# Designing a minibinder for UPF0237 protein Smon_1499

The target is UPF0237 protein Smon_1499, or possibly one domain of it. Its binding site consists mostly of β-strands, bordered by loops and a helix, and mixes hydrophobic patches with polar and charged side chains.

Target sequence: MKRTIITVVGLDKIGIIAKICNSLAEVDINILDISQSILEGYFNMIMIVDVTKSSIEHIKLQERLDLIGKELDIQIKAQKEEIFQSMHRV

Starting minibinder, 88 residues: GPLEIRAEKGEEELDEFIEIVKKAIEKVKEELEKEPNFKVEVQAHIYKLDGKRFYFLGVEPADIISLELAIKILEHKLKKLEEIKKNQ

This is the structural model for those sequences.
């Protein structure tokens, strides 16, 4: 199983989750888990997705997410699971 | 650069992750004293994978939120993590 972590930050807006989920479904990416919170209007979300059957490569996934981010004025990053394991800094 | 903090920990490393979050709060408070107008993005998540709980922290320079708001977000998540520890 190939997993990718999608992180979303920005001012809360209607439809953030729906637009991202729809874009993932269009390219055969399954969502494994979603965790989100809103504090003082700041939206913060992490999604764990299975890209094993993805119809597109990682760079194209990031490009799709960047377009959604631009539309909604939010930041969306897609990072391969192994990159998350590579750094601890405090 | 300043305030580049990243950590991912698994369910068995909750105590270690709590300390990382506490240190992150201290670092953000120090930066607030030095550069009050500095801005960041904050990611602080609790998620499940394969039936196990994982914890993720990211604090990075970005023109998104104030250091004051970042502290509030981190303190809110710290409280949730401490509640999870209490139930272990």
């Amino acid at each position: 199983m190939k997993r990718t972590i999608i992180t979303v930050v920005g001012l809360d807006k209607i439809g953030i989750i729906a637009k991202i989920c729809n874009s993932l479904a269009e390219v055969d990416i399954n969502i494994l888990d979603i965790s989100q919170s809103i504090l003082e209007g700041y939206f913060n979300m992490i999604m764990i997705v299975d890209v094993t059957k993805s119809s597109i490569e990682h760079i194209k996934l990031q490009e799709r997410l960047d377009l959604i981010g631009k539309e909604l004025d939010i930041q969306i990053k897609a990072q391969k699971e192994e990159i998350f394991q590579s750094m601890h800094r405090v | 650069g300043p305030l580049e903090i990243r950590a991912e920990k698994g369910e068995e490393e909750l105590d270690e992750f709590i300390e990382i979050v506490k240190k992150a709060i201290e670092k953000v408070k120090e930066e607030l004293e030095k550069e009050p107008n500095f801005k960041v993005e904050v990611q602080a998540h609790i998620y499940k994978l394969d039936g196990k709980r994982f914890y993720f922290l990211g604090v990075e320079p970005a023109d998104i939120i104030s250091l004051e708001l970042a502290i509030k977000i981190l303190e809110h998540k710290l409280k949730k993590l401490e509640e999870i520890k209490k139930n272990q």

All structures and outcomes here are computed predictions, and none has been tested in the lab.

At the start, the binder's second strand makes backbone hydrogen bonds to target Asn44 and Ser35. Its first strand reaches target Phe84 and His88, while its second helix covers target Leu39, Glu40 and Tyr42. Each step mutates the current lead, the best binder so far.

## The first and second strands

Step 1. What does Glu41→Ala do in the binder's second strand?

Result: It is predicted to boost binding and becomes the current lead. The glutamate lies against target Val9 and forms a salt bridge with target Lys77, whereas alanine only grazes target Val9, Tyr42 and Gln75. Holding a charge beside a hydrophobic valine may cost more than the salt bridge repays.

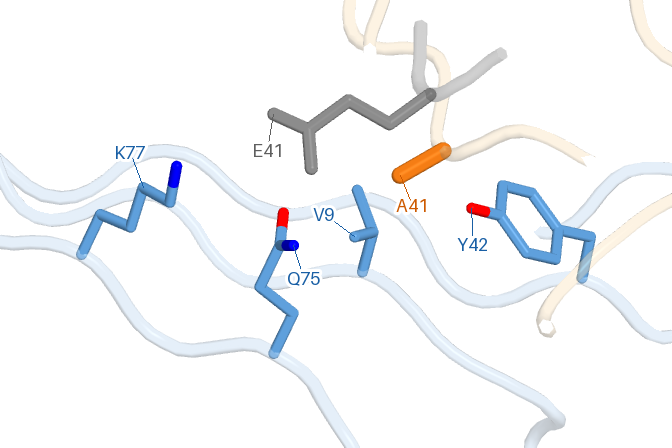
Glu41→Ala near target Val9, Tyr42, Gln75 and Lys77, with the old side chain gray, the new one orange and target residues blue. Each close-up shows one of several predicted models, with close polar atoms joined by dashes; the discussion ignores those that don't recur across predictions.

Step 2. How does Glu8→Gln/His45→Asn fare?

Result: Predicted binding is improved, and both mutations are kept. In the first strand, residue 8 trades contact with target Phe84 and Met87 for hydrogen bonds to target Gln85 and the His88 backbone. Binder Asn45 preserves the histidine's hydrogen bond to target Asn44 with less bulk. Either mutation could be responsible.

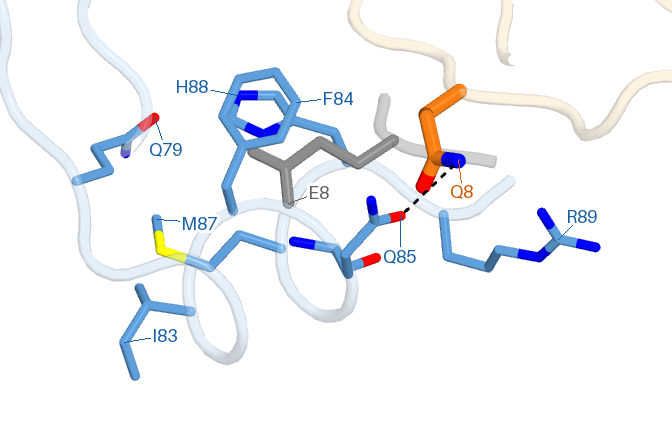
Glu8→Gln near target Phe84, Gln85, Met87 and His88.

Step 3. What about Gln8→Phe/Glu60→Ser?

Result: This pair is predicted to bind worse and is dropped. Phenylalanine rests on target Phe84, but the glutamine's hydrogen bonds disappear. In the third strand, the short, neutral serine loses the glutamate's links to target Gln75 and Lys77. The aromatic contact apparently cannot offset these polar losses.

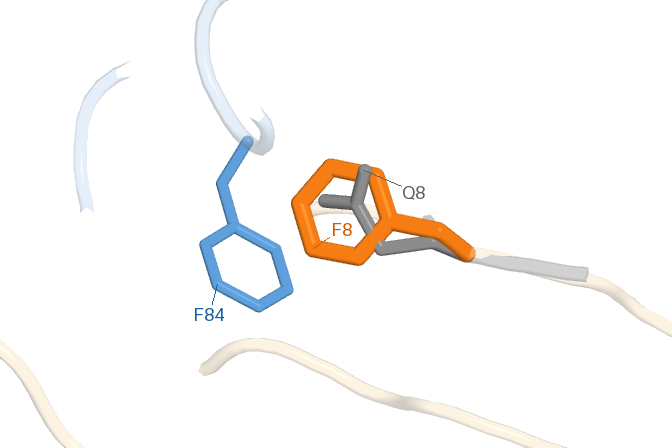
Gln8→Phe beside target Phe84, with the old binder overlaid on the new pose.

Step 4. What happens with Gln8→Arg/Ile64→Leu?

Result: Predicted binding is essentially unchanged, so the current lead stays. Arginine leaves target Gln85 and His88 for Phe84, while loop residue 64 shifts from target Tyr42 toward Val9. The glutamine's hydrogen bonds seem replaceable, at least in this combination.

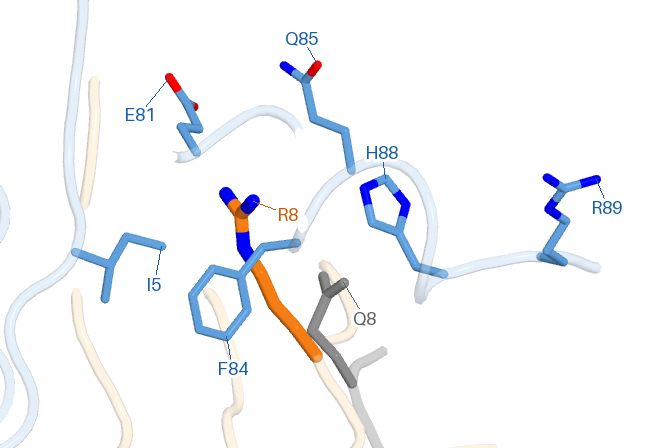
Gln8→Arg near target Glu81, Phe84, Gln85 and His88.

## Along the second strand and its neighbors

Step 5. How does the binder respond to Ile20→Trp/Val42→Trp?

Result: The modelled interface deteriorates sharply, and the pair is discarded. In the current lead, Ile20 in the first helix just brushes target Val90, and Val42 makes a backbone hydrogen bond to target Tyr42. The variant cannot be placed reliably on the target, so disruption by the bulky rings is only a guess.

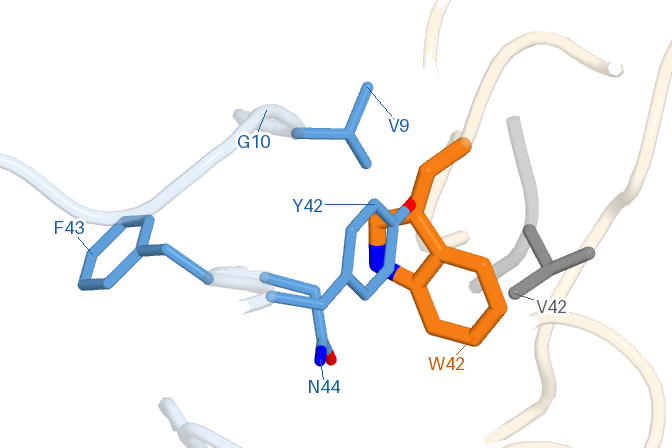
Val42→Trp overlaid on the earlier design's pose, near target Val9, Tyr42 and Asn44.

Step 6. What comes of Ala41→Phe/Gln43→Tyr?

Result: Predicted binding is greatly reduced, and neither mutation is kept. Phenylalanine presses against target Val9. Tyrosine touches target Thr7 and Ile46 but lacks the glutamine's hydrogen bond to the backbone of target Met45. Adjacent rings on the same face of the strand may crowd the interface.

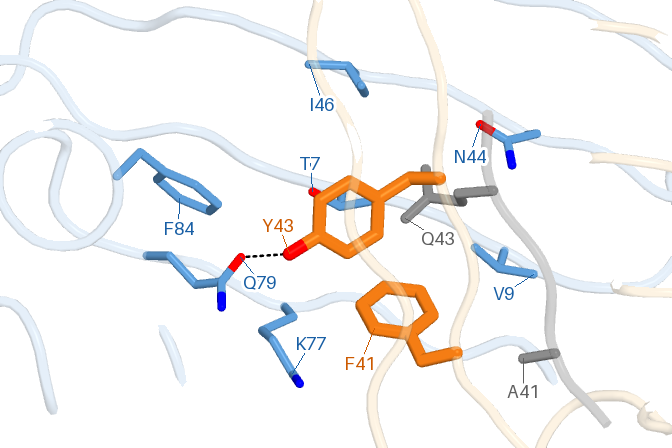
Ala41→Phe/Gln43→Tyr near target Thr7, Val9, Asn44 and Ile46.

Step 7. What is the effect of Tyr47→Trp/Lys77→Ser?

Result: It is predicted to diminish binding, and the current lead stands. Tryptophan retains the tyrosine's contacts with target Ile46, Ile48 and Phe84 and adds Ile5. In the second helix, serine loses the lysine's hydrogen bond to target Ser37. That lost reach is a plausible cause, although the larger ring may also disturb the strand, since binder Ile46 loses its backbone bond to target Ser35.

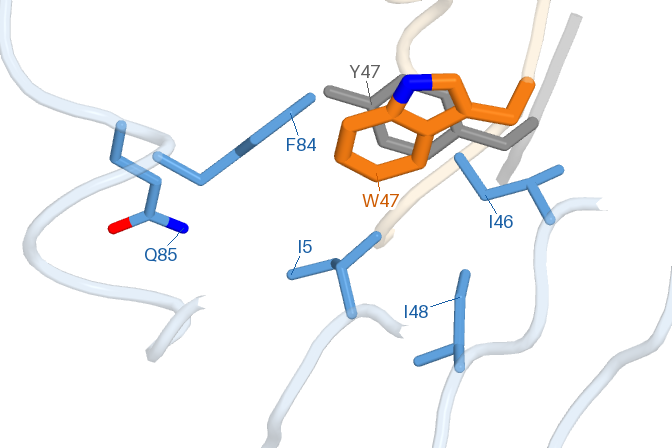
Tyr47→Trp among target Ile5, Ile46, Ile48 and Phe84.

Step 8. Where does Gln8→Glu/Asn45→Ala take the design?

Result: The variant is predicted to bind worse and is set aside. Glutamate returns to target Phe84, giving up the bonds to Gln85 and His88. Alanine still touches target Ile46, but its methyl group cannot hydrogen-bond to target Asn44. Either polar loss could matter.

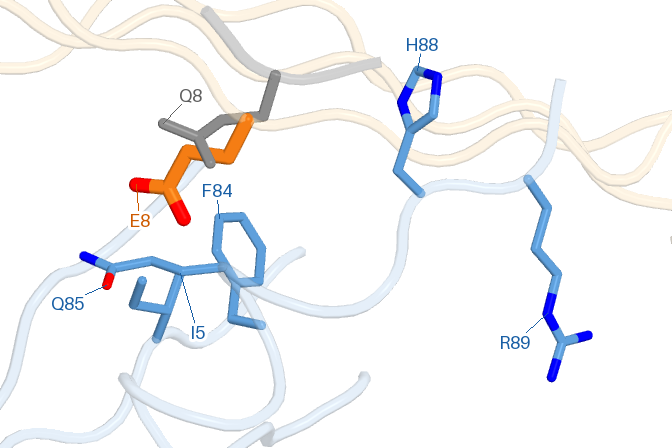
Gln8→Glu near target Phe84, Gln85 and His88.

Step 9. How about Ala41→Ser/Phe54→Trp?

Result: Predicted binding falls steeply, so the current lead is retained. Both original side chains make only glancing contact, binder Ala41 near target Val9 and binder Phe54 near target Gln85. The variant has no dependable bound arrangement, and the contacts do not explain so large a drop.

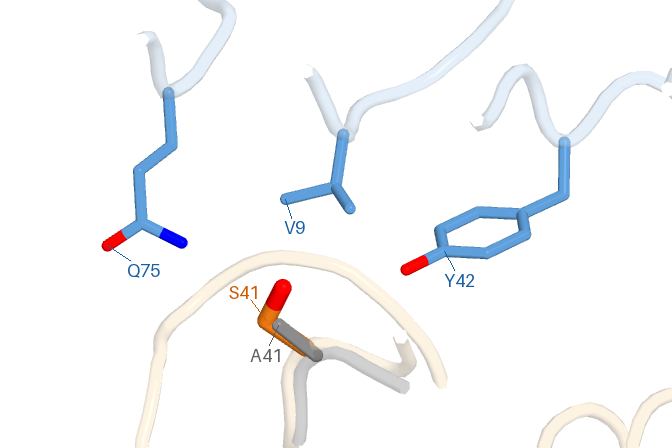
Ala41→Ser overlaid on the earlier design's pose, near target Val9, Tyr42 and Gln75.

Step 10. What does Val42→Glu do alone?

Result: It is predicted to bind far worse and is rejected. Again, the binder's position becomes uncertain. Valine's hydrogen bond to target Tyr42 is a backbone interaction, which glutamate could make in principle. A compact, β-branched hydrophobic residue may be needed to hold the strand in shape, which would also fit the tryptophan in step 5.

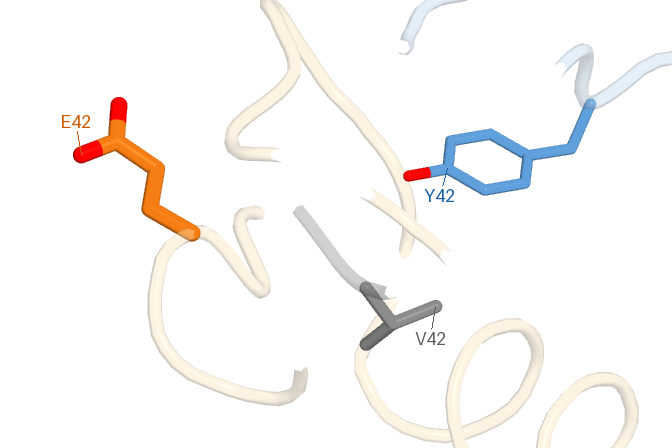
Val42→Glu overlaid on the earlier design's pose, beside target Tyr42.

## The second helix and third strand

Step 11. What follows from Gly58→Arg/Ile73→Asp?

Result: The modelled interface improves, giving a new current lead. Glycine has no lasting contact, whereas arginine reaches from the third strand to hydrogen-bond with target Gln75, despite the positive charge of target Lys77 nearby. In the helix, aspartate keeps contact with target Tyr42 but loses Leu39. Binder Lys77 also gains a hydrogen bond to target Asn44. Arginine looks the likelier contributor, though this step does not isolate it.

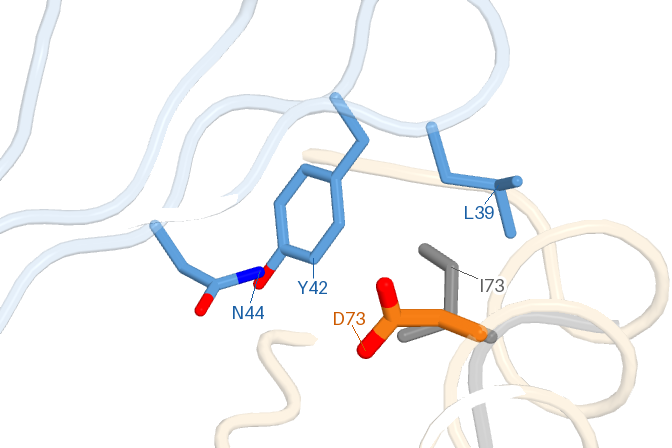
Ile73→Asp near target Leu39, Tyr42 and Asn44.

Step 12. How does Lys77→Phe play out in the binder's helix?

Result: It is predicted to diminish binding severely and is not kept. Lysine's amino group donates hydrogen bonds to target Ser37 and Asn44. Phenylalanine cannot do so and finds no stable contact of its own, suggesting that this polar patch suits a long side chain with a donor at its tip.

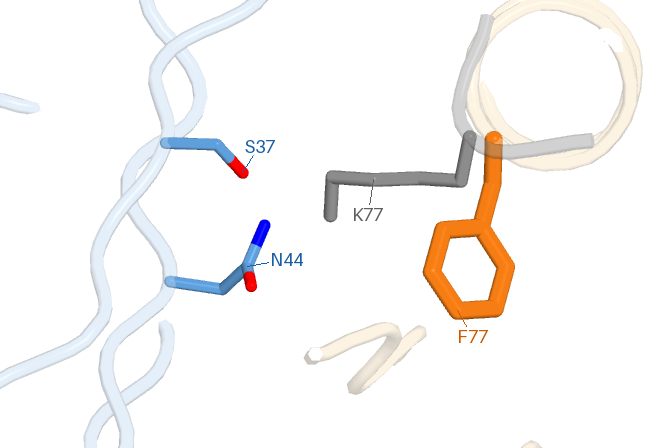
Binder Lys77→Phe near target Ser37 and Asn44.

Step 13. What happens with Phe54→Tyr/Val59→Ile/Asp73→Ile?

Result: The trio is predicted to bind better and becomes the current lead. Restored binder Ile73 covers target Leu39 as well as Tyr42, a natural hydrophobic match. Binder Tyr54 still only skims target Gln85, and binder residue 59 stays off the interface. Elsewhere, binder Gln43 gains hydrogen bonds to target Asn44 and the Val8 backbone, and binder Ala44 gains a backbone bond to target Asn44. The strand may be better seated, but no single mutation can take the credit.

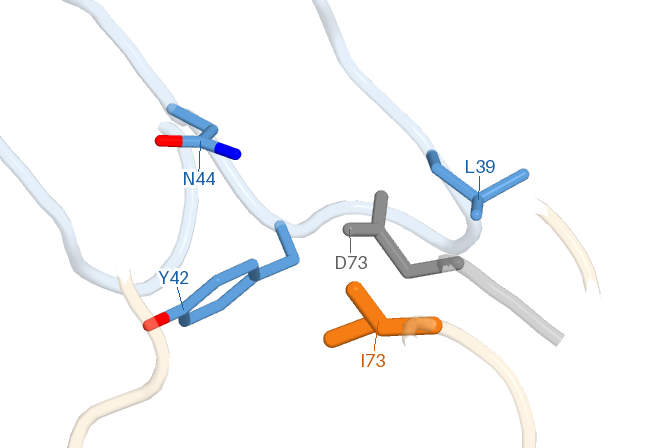
Asp73→Ile near target Leu39, Tyr42 and Asn44.

## The rim and the face of the sheet

Step 14. What does Arg6→Val/Ile65→Val bring?

Result: Predicted binding stays about level, and the current lead remains. Residue 6 keeps touching target Met87 while exchanging a hydrogen bond to the target's Phe84 backbone for a backbone pairing with its Arg89. The shorter loop residue 65 holds on to target Tyr42 but loses Leu11. Gains and losses may cancel.

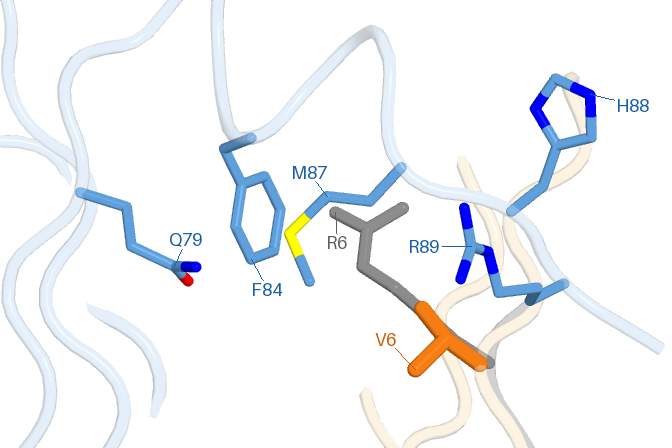
Arg6→Val near target Phe84, Met87 and Arg89.

Step 15. How does Gln43→Tyr fare by itself?

Result: Predicted binding is roughly unchanged, so glutamine stays. Tyrosine maintains contact with target Thr7 and Val9, and replaces hydrogen bonds to target Val8, Asn44 and Met45 with a bond to Gln75 and contact with the target's Lys77. This tolerance points to binder Phe41, or the combination of rings, as the problem in step 6, although the surrounding design has since changed.

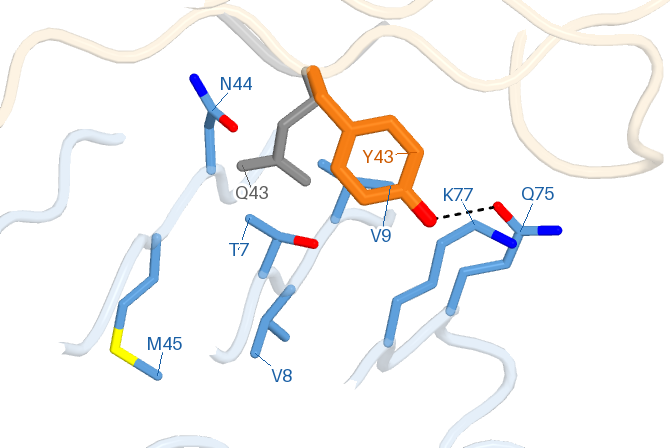
Gln43→Tyr near target Thr7, Val9, Asn44, Gln75 and Lys77.

Step 16. What is the effect of Arg58→Ile?

Result: The modelled interface deteriorates badly, and arginine is retained. In the current lead it hydrogen-bonds to target Thr7 and lies along target Lys77. Isoleucine touches target Met87 instead, and binder Gln43 and Ala44 lose their bonds to target Asn44. Since earlier leads manage with glycine here, the branched side chain may be disruptive beyond the loss of arginine's contacts.

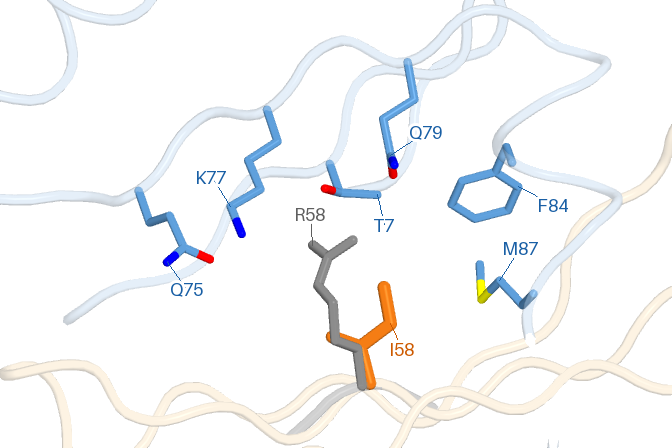
Arg58→Ile near target Thr7, Gln75, Lys77 and Met87.

Step 17. What about Tyr54→Ser/Phe56→Val/Glu60→Asn?

Result: This variant is predicted to bind much worse and is discarded. None of the smaller side chains keeps a consistent hold on the target. The third strand loses its light touch on target Gln85, its aromatic contact with target Phe84, and its polar links to target Gln75 and Lys77. The losses at binder positions 56 and 60 probably matter most, though they are not tested separately.

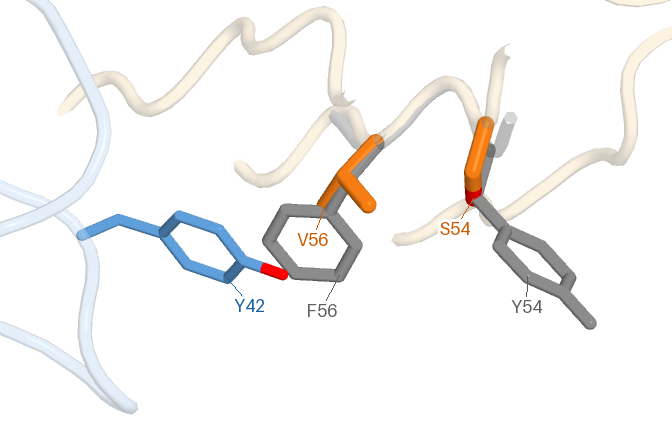
Tyr54→Ser/Phe56→Val with target Tyr42, the old binder overlaid on the new pose.

## The whole interface

The best design comes from step 13 and is predicted to bind far better than the start, with a confidently modelled interface. It carries Glu8→Gln/Glu41→Ala/His45→Asn/Phe54→Tyr/Gly58→Arg/Val59→Ile.

Final sequence: GPLEIRAQKGEEELDEFIEIVKKAIEKVKEELEKEPNFKVAVQANIYKLDGKRYYFLRIEPADIISLELAIKILEHKLKKLEEIKKNQ

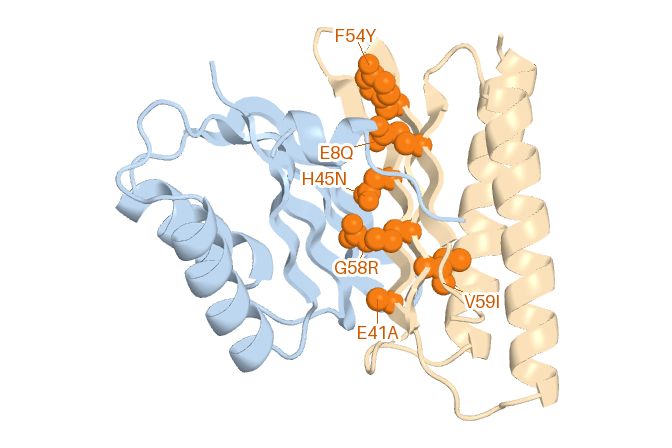
The final complex, with the target pale blue, the binder pale orange and side chains that differ from the start as orange spheres.

The predictions favor a binder whose second strand makes backbone hydrogen bonds to target Tyr42, Asn44 and Ser35. Along that binder strand, they favor alanine at 41, valine at 42 and a hydrogen-bonding side chain at 45, while position 43 accepts glutamine or tyrosine.

Around the strand, the favored design reaches polar sites with long side chains: binder Lys77 to target Ser37, binder Arg58 to target Thr7, and binder Glu60 to target Gln75 and Lys77. Single mutations support the binder's lysine and arginine, while evidence for the glutamate comes only from combinations. Hydrophobic contact comes from binder Tyr47 and Phe56 on target Phe84, binder Leu49 on target Ile48, and binder Ile65 and Ile73 around target Tyr42. Binder positions 6, 8 and 73 appear to allow some variety.

The predictions argue most directly against glutamate at binder position 42, isoleucine at 58 and phenylalanine at 77. Less directly, they discourage bulky rings at 41 and 42, and trimming the third strand's side chains until they no longer reach the target.